Mutations of a nanobody against a FecR C-terminal domain

The nanobody covers a surface of strands, edged by helices and loops, on a FecR C-terminal domain-containing protein from the Rhizobium/Agrobacterium group. All structures here are predicted, and every verdict on binding is computed from them rather than measured.

Target sequence: MDNAPLSYVIEEMSRHFYGRIVVASSALADRRVSGTTKVANTDDALAFVTKALGVKVTRLGPLIVIRQ

Starting nanobody: QVQLVESGGGSVQAGGSLRLSCAASGYTSGTIVMGWFRQAPGKEREGVAALYLSGGTAYYADSVKGRFTVSLDNAKNTVYLQMNSLKPEDTALYYCAAFTKGPYSSSSNYVHAYWGQGTQVTVSA

This is the structural model for those sequences.
């Protein structure tokens, strides 16, 4: 991905994830990331996003909340 | 603006029970999940229980399964957390949360997260 918004990354991850992944603000959804991750592996993609954006992730089974 | 007010926290000995309540006001359509989260001192906020409003499915953290039950009184816009067989490890500030999709959002992955101020639960050995 080259300068992609977080919303795009989450949409791609959601195609491979059985639960819900939500972004808890529009400002965070618009932030940009570059790099390579395997969006079909939810744990790898979450680690990538966390490292790239310095965001917090709260997980409760099939619910994943990405927040500041 | 959605406001969430938690109540029912307190101190209890291990093995005891508490029921938390979360009253929502200013609530708007588009809420997809309501749930309970907790944060112990020096730790990250963690998910405890969540209720998907479409279909009514509940999910629980492994550490509370079989002990905690989340439920919703839709008529009162109030979510509950029944906590049984409490352990000292359950000591934390418990937050109610609502995840609400905006009225004009085309993305199912964007929500407004509303958090209560928290209610303290303390479990003594």
């Amino acid at each position: 991905m080259d300068n992609a918004p977080l919303s795009y990354v989450i949409e791609e991850m959601s195609r491979h994830f059985y639960g819900r992944i939500v972004v808890a603000s529009s400002a965070l959804a618009d932030r940009r990331v570059s790099g390579t991750t395997k969006v079909a592996n939810t744990d790898d993609a979450l680690a990538f996003v966390t490292k790239a954006l310095g965001v917090k992730v709260t997980r409760l089974g099939p619910l994943i909340v990405i927040r500041q | 603006q959605v406001q969430l007010v938690e109540s029912g926290g307190g101190s209890v000995q291990a093995g005891g029970s508490l029921r938390l309540s979360c009253a929502a006001s200013g609530y708007t359509s588009g809420t997809i999940v309501m749930g309970w989260f907790r944060q112990a001192p020096g730790k990250e906020r963690e998910g405890v229980a969540a209720l998907y409003l479409s279909g009514g499915t509940a999910y629980y953290a492994d550490s509370v399964k079989g002990r905690f039950t989340v439920s919703l009184d839709n008529a009162k816009n109030t979510v509950y957390l029944q906590m049984n067989s409490l352990k000292p490890e359950d000591t934390a500030l418990y937050y109610c949360a609502a995840f609400t999709k905006g009225p004009y959002s085309s993305s199912s992955n964007y929500v407004h997260a509303y958090w209560g101020q928290g209610t303290q639960v303390t479990v003594s050995a």

Numbering runs sequentially along each chain, not by an antibody scheme. Mutations are always in the binder, and each mutant is compared with the template, the best design so far.

1. Gly30Ser changes a CDR1 residue without steady target contact, and Asn109Ser a CDR3 residue hydrogen-bonded to target Ser14. The mutant is predicted to perform on a par with the template, which stays. Ser30 makes no lasting contact and Ser109 only grazes the target, suggesting that the lost bond matters little here.

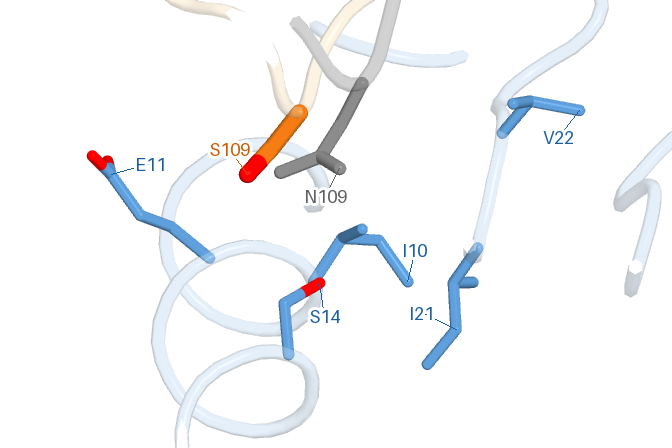
Asn109Ser near target Ile10, Ser14 and Ile21, with the old side chain gray, the new one orange and target residues blue. These views use one predicted model apiece and draw its polar contacts as dashes; some don't hold up in repeat predictions, and the text doesn't count them.

2. In CDR3, Ser108Arg replaces a residue whose backbone bonds to target Arg20, and Tyr110Arg one that lies against target Ser26 and bonds to its backbone. Recognition is expected to continue essentially unaltered, and neither is kept. Arg108 preserves the backbone bond, while Arg110 bonds to target Ser7 and forms a salt bridge with target Asp30, perhaps offsetting the lost ring.

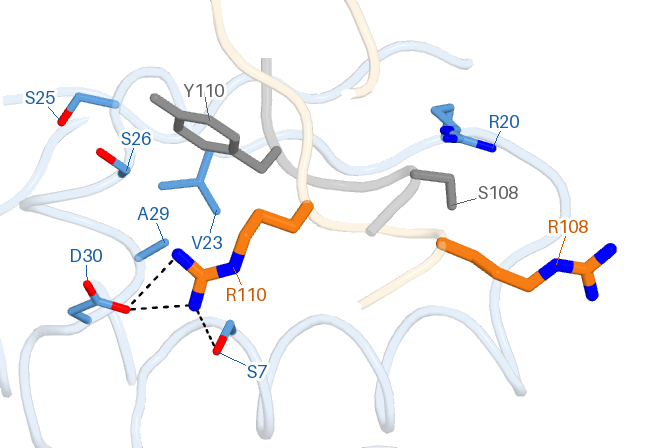
Tyr110Arg and Ser108Arg with target Ser7, Arg20, Ser26 and Asp30.

3. Tyr52Phe and Tyr110Phe remove hydroxyls from a CDR2 ring touching target Arg20 and Pro62 and from the CDR3 ring beside target Ser26. The predicted effect is favorable for binding, and both enter the template. Phe52 contacts target Arg20 and Leu63, while Phe110 settles among target Leu6, Ser7, Ile10, Val23, Leu28 and Ala29. This largely nonpolar pocket plausibly prefers a ring without a hydroxyl, though the two mutations cannot be credited separately.

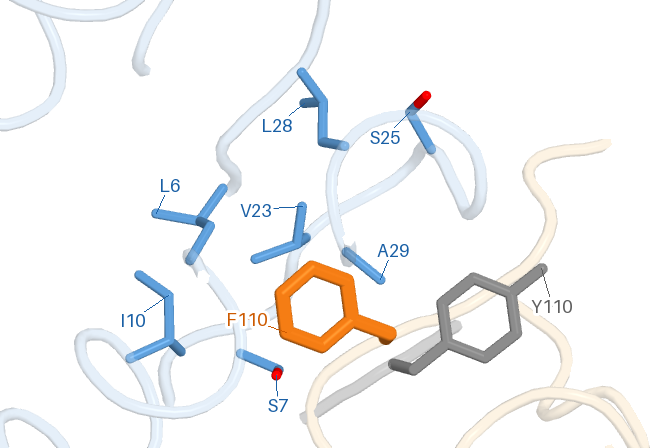
Tyr110Phe among target Leu6, Ile10, Val23, Leu28 and Ala29.

4. Val33Ile enlarges a CDR1 residue now without steady contact, and His112Asp replaces a CDR3 residue that grazes target Ser26. The mutant is expected to bind more avidly than the template, and both are carried forward. Ile33 reaches target Val22, Asp112 hydrogen-bonds to the side chain and backbone of target Ser26, and binder Phe110 gains contact with that serine. Added packing and polar anchoring may both contribute.

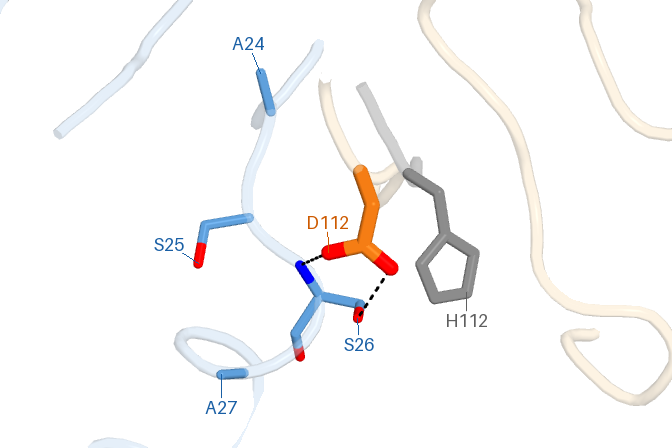
His112Asp beside target Ala24, Ser25, Ser26 and Ala27.

5. Asp112Thr alone replaces the carboxylate bonded to target Ser26. Predicted binding deteriorates, so aspartate stays. Thr112 only brushes the serine, and binder Phe110 and Val111 lose packing against target Ser26 and Val22, respectively. The aspartate's bonds probably help seat this stretch of CDR3.

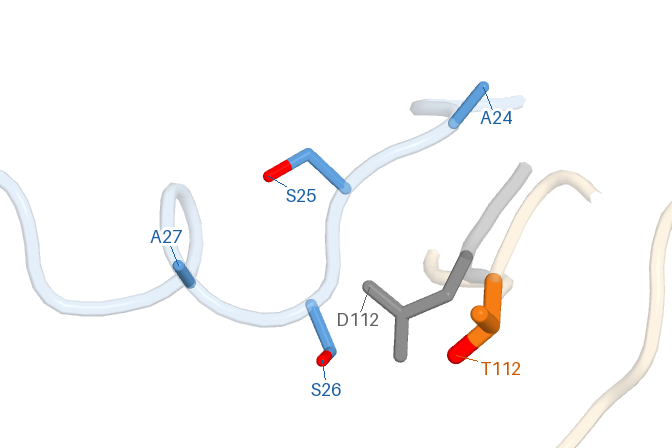
Asp112Thr beside target Ser25 and Ser26.

6. In CDR2, Ala50Pro changes a residue skimming target Leu60 and Leu63, and Tyr59Arg a ring resting on those leucines and Pro62. The mutant is predicted to perform far worse than the template and is dropped. Pro50 meets both leucines, but Arg59 retains only target Pro62, and the backbone bond from binder Arg45 to target Arg67 disappears. Charge on a nonpolar patch, or proline distorting the backbone, could be responsible.

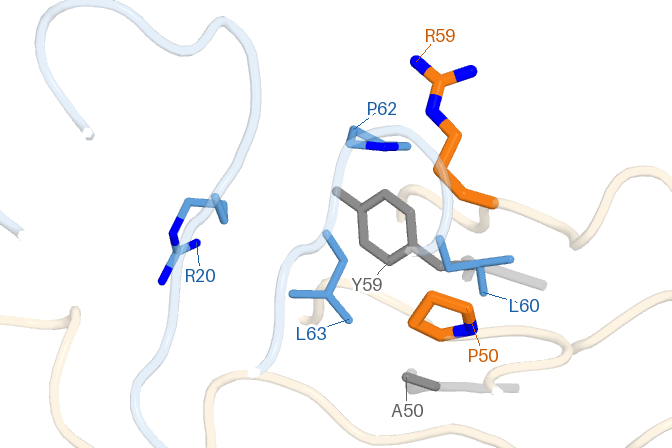
Tyr59Arg and Ala50Pro near target Leu60, Pro62 and Leu63.

7. Phe52Tyr restores a hydroxyl to the ring against target Arg20 and Leu63, while Asp112Ser replaces the partner of target Ser26. Recognition is expected to deteriorate, and the template stands. Tyr52 keeps the same neighbors, but Ser112 hardly reaches target Ser26, and binder Val111 loses its backbone bond there. The resemblance to mutant 5 points toward position 112, without excluding a cost at 52.

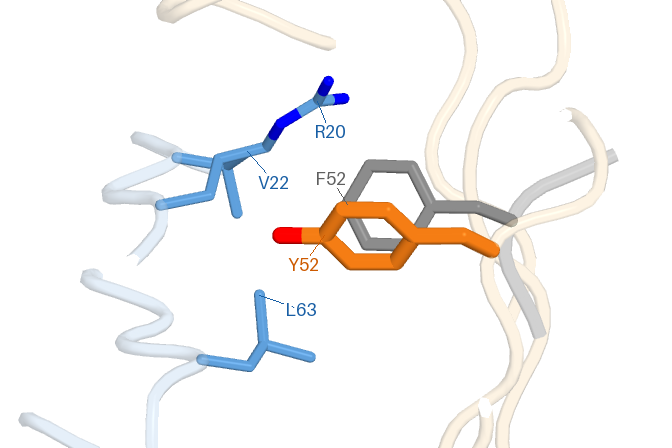
Phe52Tyr with target Arg20, Val22 and Leu63.

8. Asn109Pro replaces a residue now touching target Ile10 and bonding to Ser14 and the backbones of Ile21 and Val23; Ala113Phe enlarges a CDR3 residue grazing target Ala24. The computed effect is unfavorable for binding, and neither is retained. Phe113 packs against target Ala24, but Pro109 cannot bond to target Ser14 or Ile21, and neighboring CDR3 contacts recede. Either mutation might unsettle the loop.

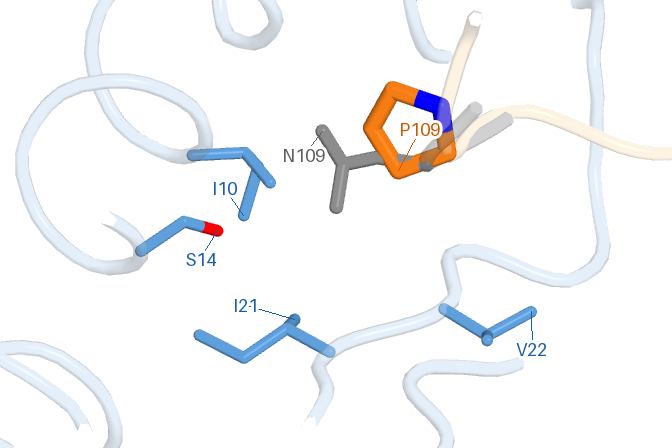
Asn109Pro with target Ile10, Ser14, Ile21 and Val22.

9. Val111Thr alters a CDR3 residue that lies on target Val22 and Ala24 and pairs backbone to backbone with Val23, Ser25 and Ser26. The mutant is expected to bind about as avidly as the template, which keeps valine. The similarly shaped threonine preserves the pairing and adds a bond to the target Val23 backbone, apparently compensating for lost packing.

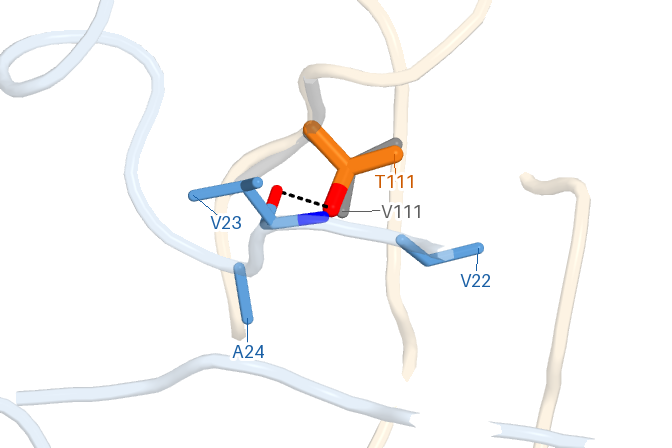
Val111Thr against target Val22, Val23 and Ala24.

10. Phe110Trp enlarges the ring in the target pocket, and Val111Ile its backbone-paired neighbor. Predicted binding deteriorates sharply, and both are discarded. Trp110 touches only target Ser7 and Ala29, while Ile111 keeps target Val22 but loses the pairing. Extra bulk at either position probably pushes the loop out of place.

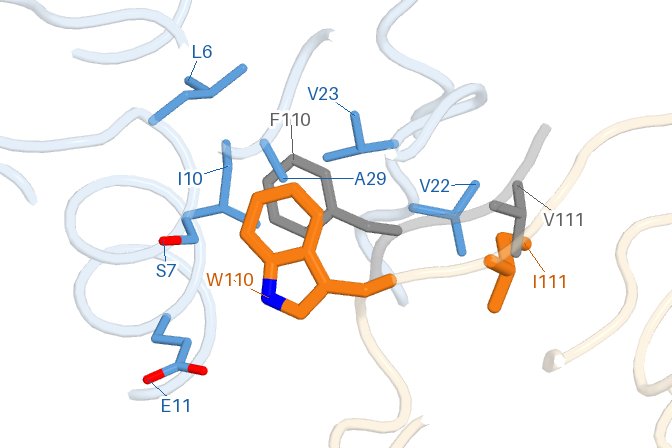
Phe110Trp and Val111Ile near target Ser7, Ile10, Val22 and Ala29.

11. Phe110Tyr and Asp112His return the pocket residue and the partner of target Ser26 to their starting identities. The mutant is predicted to perform far worse than the template, which is unchanged. Tyr110 contacts only target Ser7, and His112 makes no hydrogen bond to target Ser26. Losing burial and anchoring together likely explains the large drop.

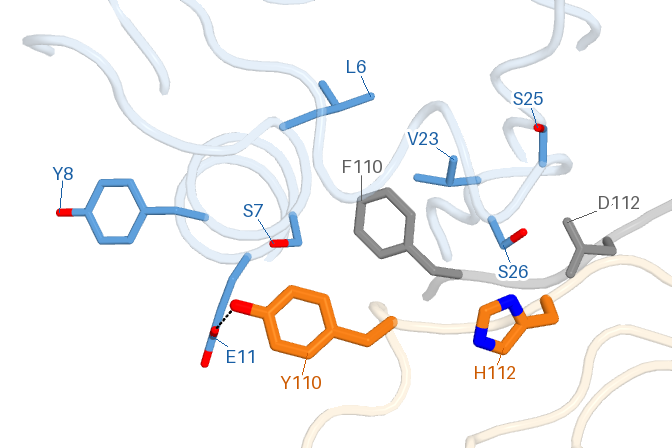
Phe110Tyr and Asp112His near target Leu6, Ser7, Val23 and Ser26.

12. Phe52Leu exchanges the ring touching target Arg20 and Leu63 for a smaller aliphatic group. Recognition is expected to improve, and leucine joins the template. Leu52 retains only target Arg20, while binder Ile33 shifts from target Val22 to Leu63. These contacts do not clearly explain the gain.

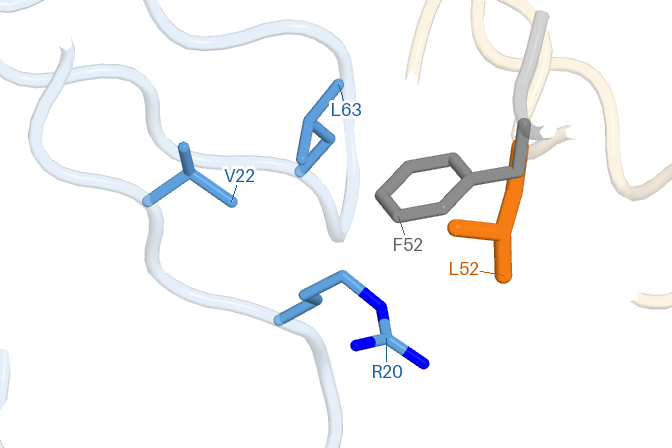
Phe52Leu with target Arg20, Val22 and Leu63.

13. Tyr59Phe removes the hydroxyl from the ring on target Leu60, Pro62 and Leu63. The predicted effect on binding is neutral, so tyrosine remains. Phe59 covers the same residues, suggesting that the ring matters more than its hydroxyl.

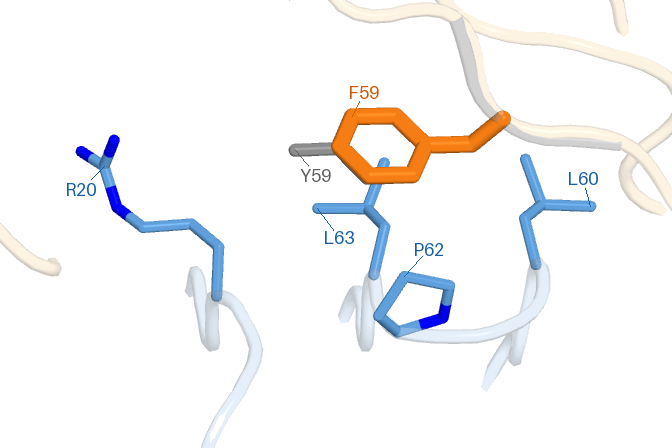
Tyr59Phe against target Leu60, Pro62 and Leu63.

14. Tyr59Asp puts a charge in place of that ring, and Phe110Met a flexible chain in place of the pocket ring. The mutant is expected to bind far less avidly than the template and is set aside. Asp59 loses target Leu63, and Met110 loses target Leu6, Ser26 and Leu28. Poorer nonpolar coverage at either site may account for the decline.

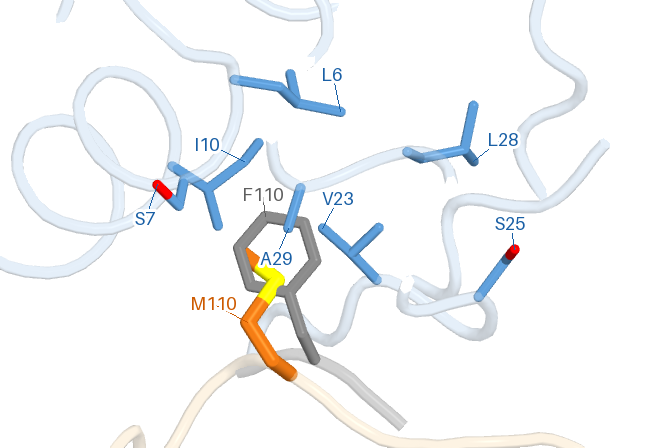
Phe110Met among target Leu6, Ile10, Val23 and Leu28.

15. Asn109Thr shortens the reach of the residue bonded to target Ser14 and Ile21, while Phe110Tyr adds a hydroxyl to the pocket ring. Predicted binding deteriorates, and neither is adopted. Thr109 keeps only its backbone bond to target Val23, and Tyr110 loses target Leu6, Ile10, Ser26 and Leu28. The hydroxyl again seems to hinder burial, although threonine may share the cost.

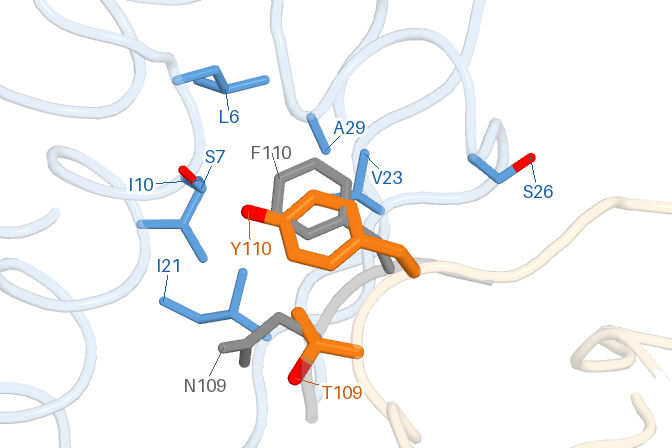
Phe110Tyr and Asn109Thr near target Leu6, Ile10, Ile21 and Val23.

16. Phe110Val alone shrinks the side chain filling the pocket. The mutant is predicted to perform worse than the template, which keeps phenylalanine. Val110 reaches only target Ser26 and Ala29, and the bonds from binder Asn109 to target Ser14 and from Val111 to target Ser26 vanish. Valine appears too short to fill the pocket and steady the loop.

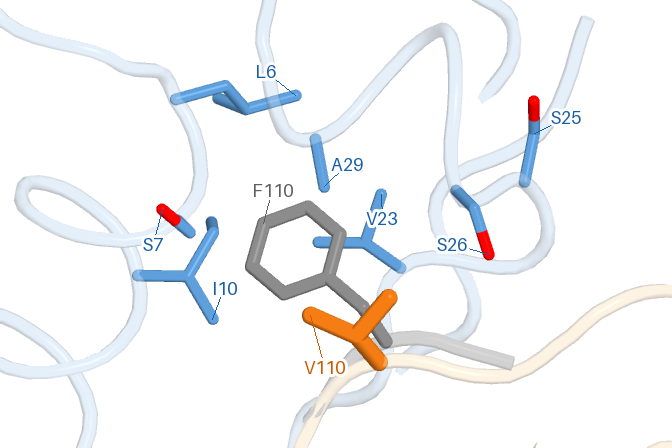
Phe110Val with target Leu6, Ile10, Ser26 and Ala29.

The best design is mutant 12, carrying Val33Ile, Tyr52Leu, Tyr110Phe and His112Asp. It is predicted to bind far better than the starting nanobody, with moderate confidence in the modelled interface.

Final sequence: QVQLVESGGGSVQAGGSLRLSCAASGYTSGTIIMGWFRQAPGKEREGVAALLLSGGTAYYADSVKGRFTVSLDNAKNTVYLQMNSLKPEDTALYYCAAFTKGPYSSSSNFVDAYWGQGTQVTVSA

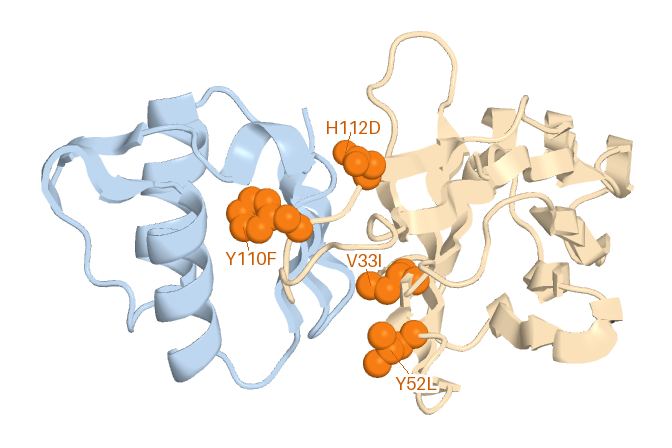
The final complex, with the target pale blue, the binder pale orange and side chains that differ from the start shown as orange spheres.

The predictions favor a CDR3 paired with the target backbone between Val23 and Ser26 and anchored by Phe110 in the pocket around target Leu6, Ile10 and Leu28, and by Asp112 at target Ser26. Valine or threonine suits binder position 111, and Asn109 supplies hydrogen bonds whose separate value is uncertain. Elsewhere they favor an aromatic ring at binder position 59 over target Leu60, Pro62 and Leu63, and leucine over phenylalanine at 52, with Ile33 retained but never tested alone. They argue against valine at 110 and threonine at 112. On the evidence of paired mutations only, they also discourage tyrosine, tryptophan or methionine at 110, serine or histidine at 112, charge at 59, and proline at 50 or 109.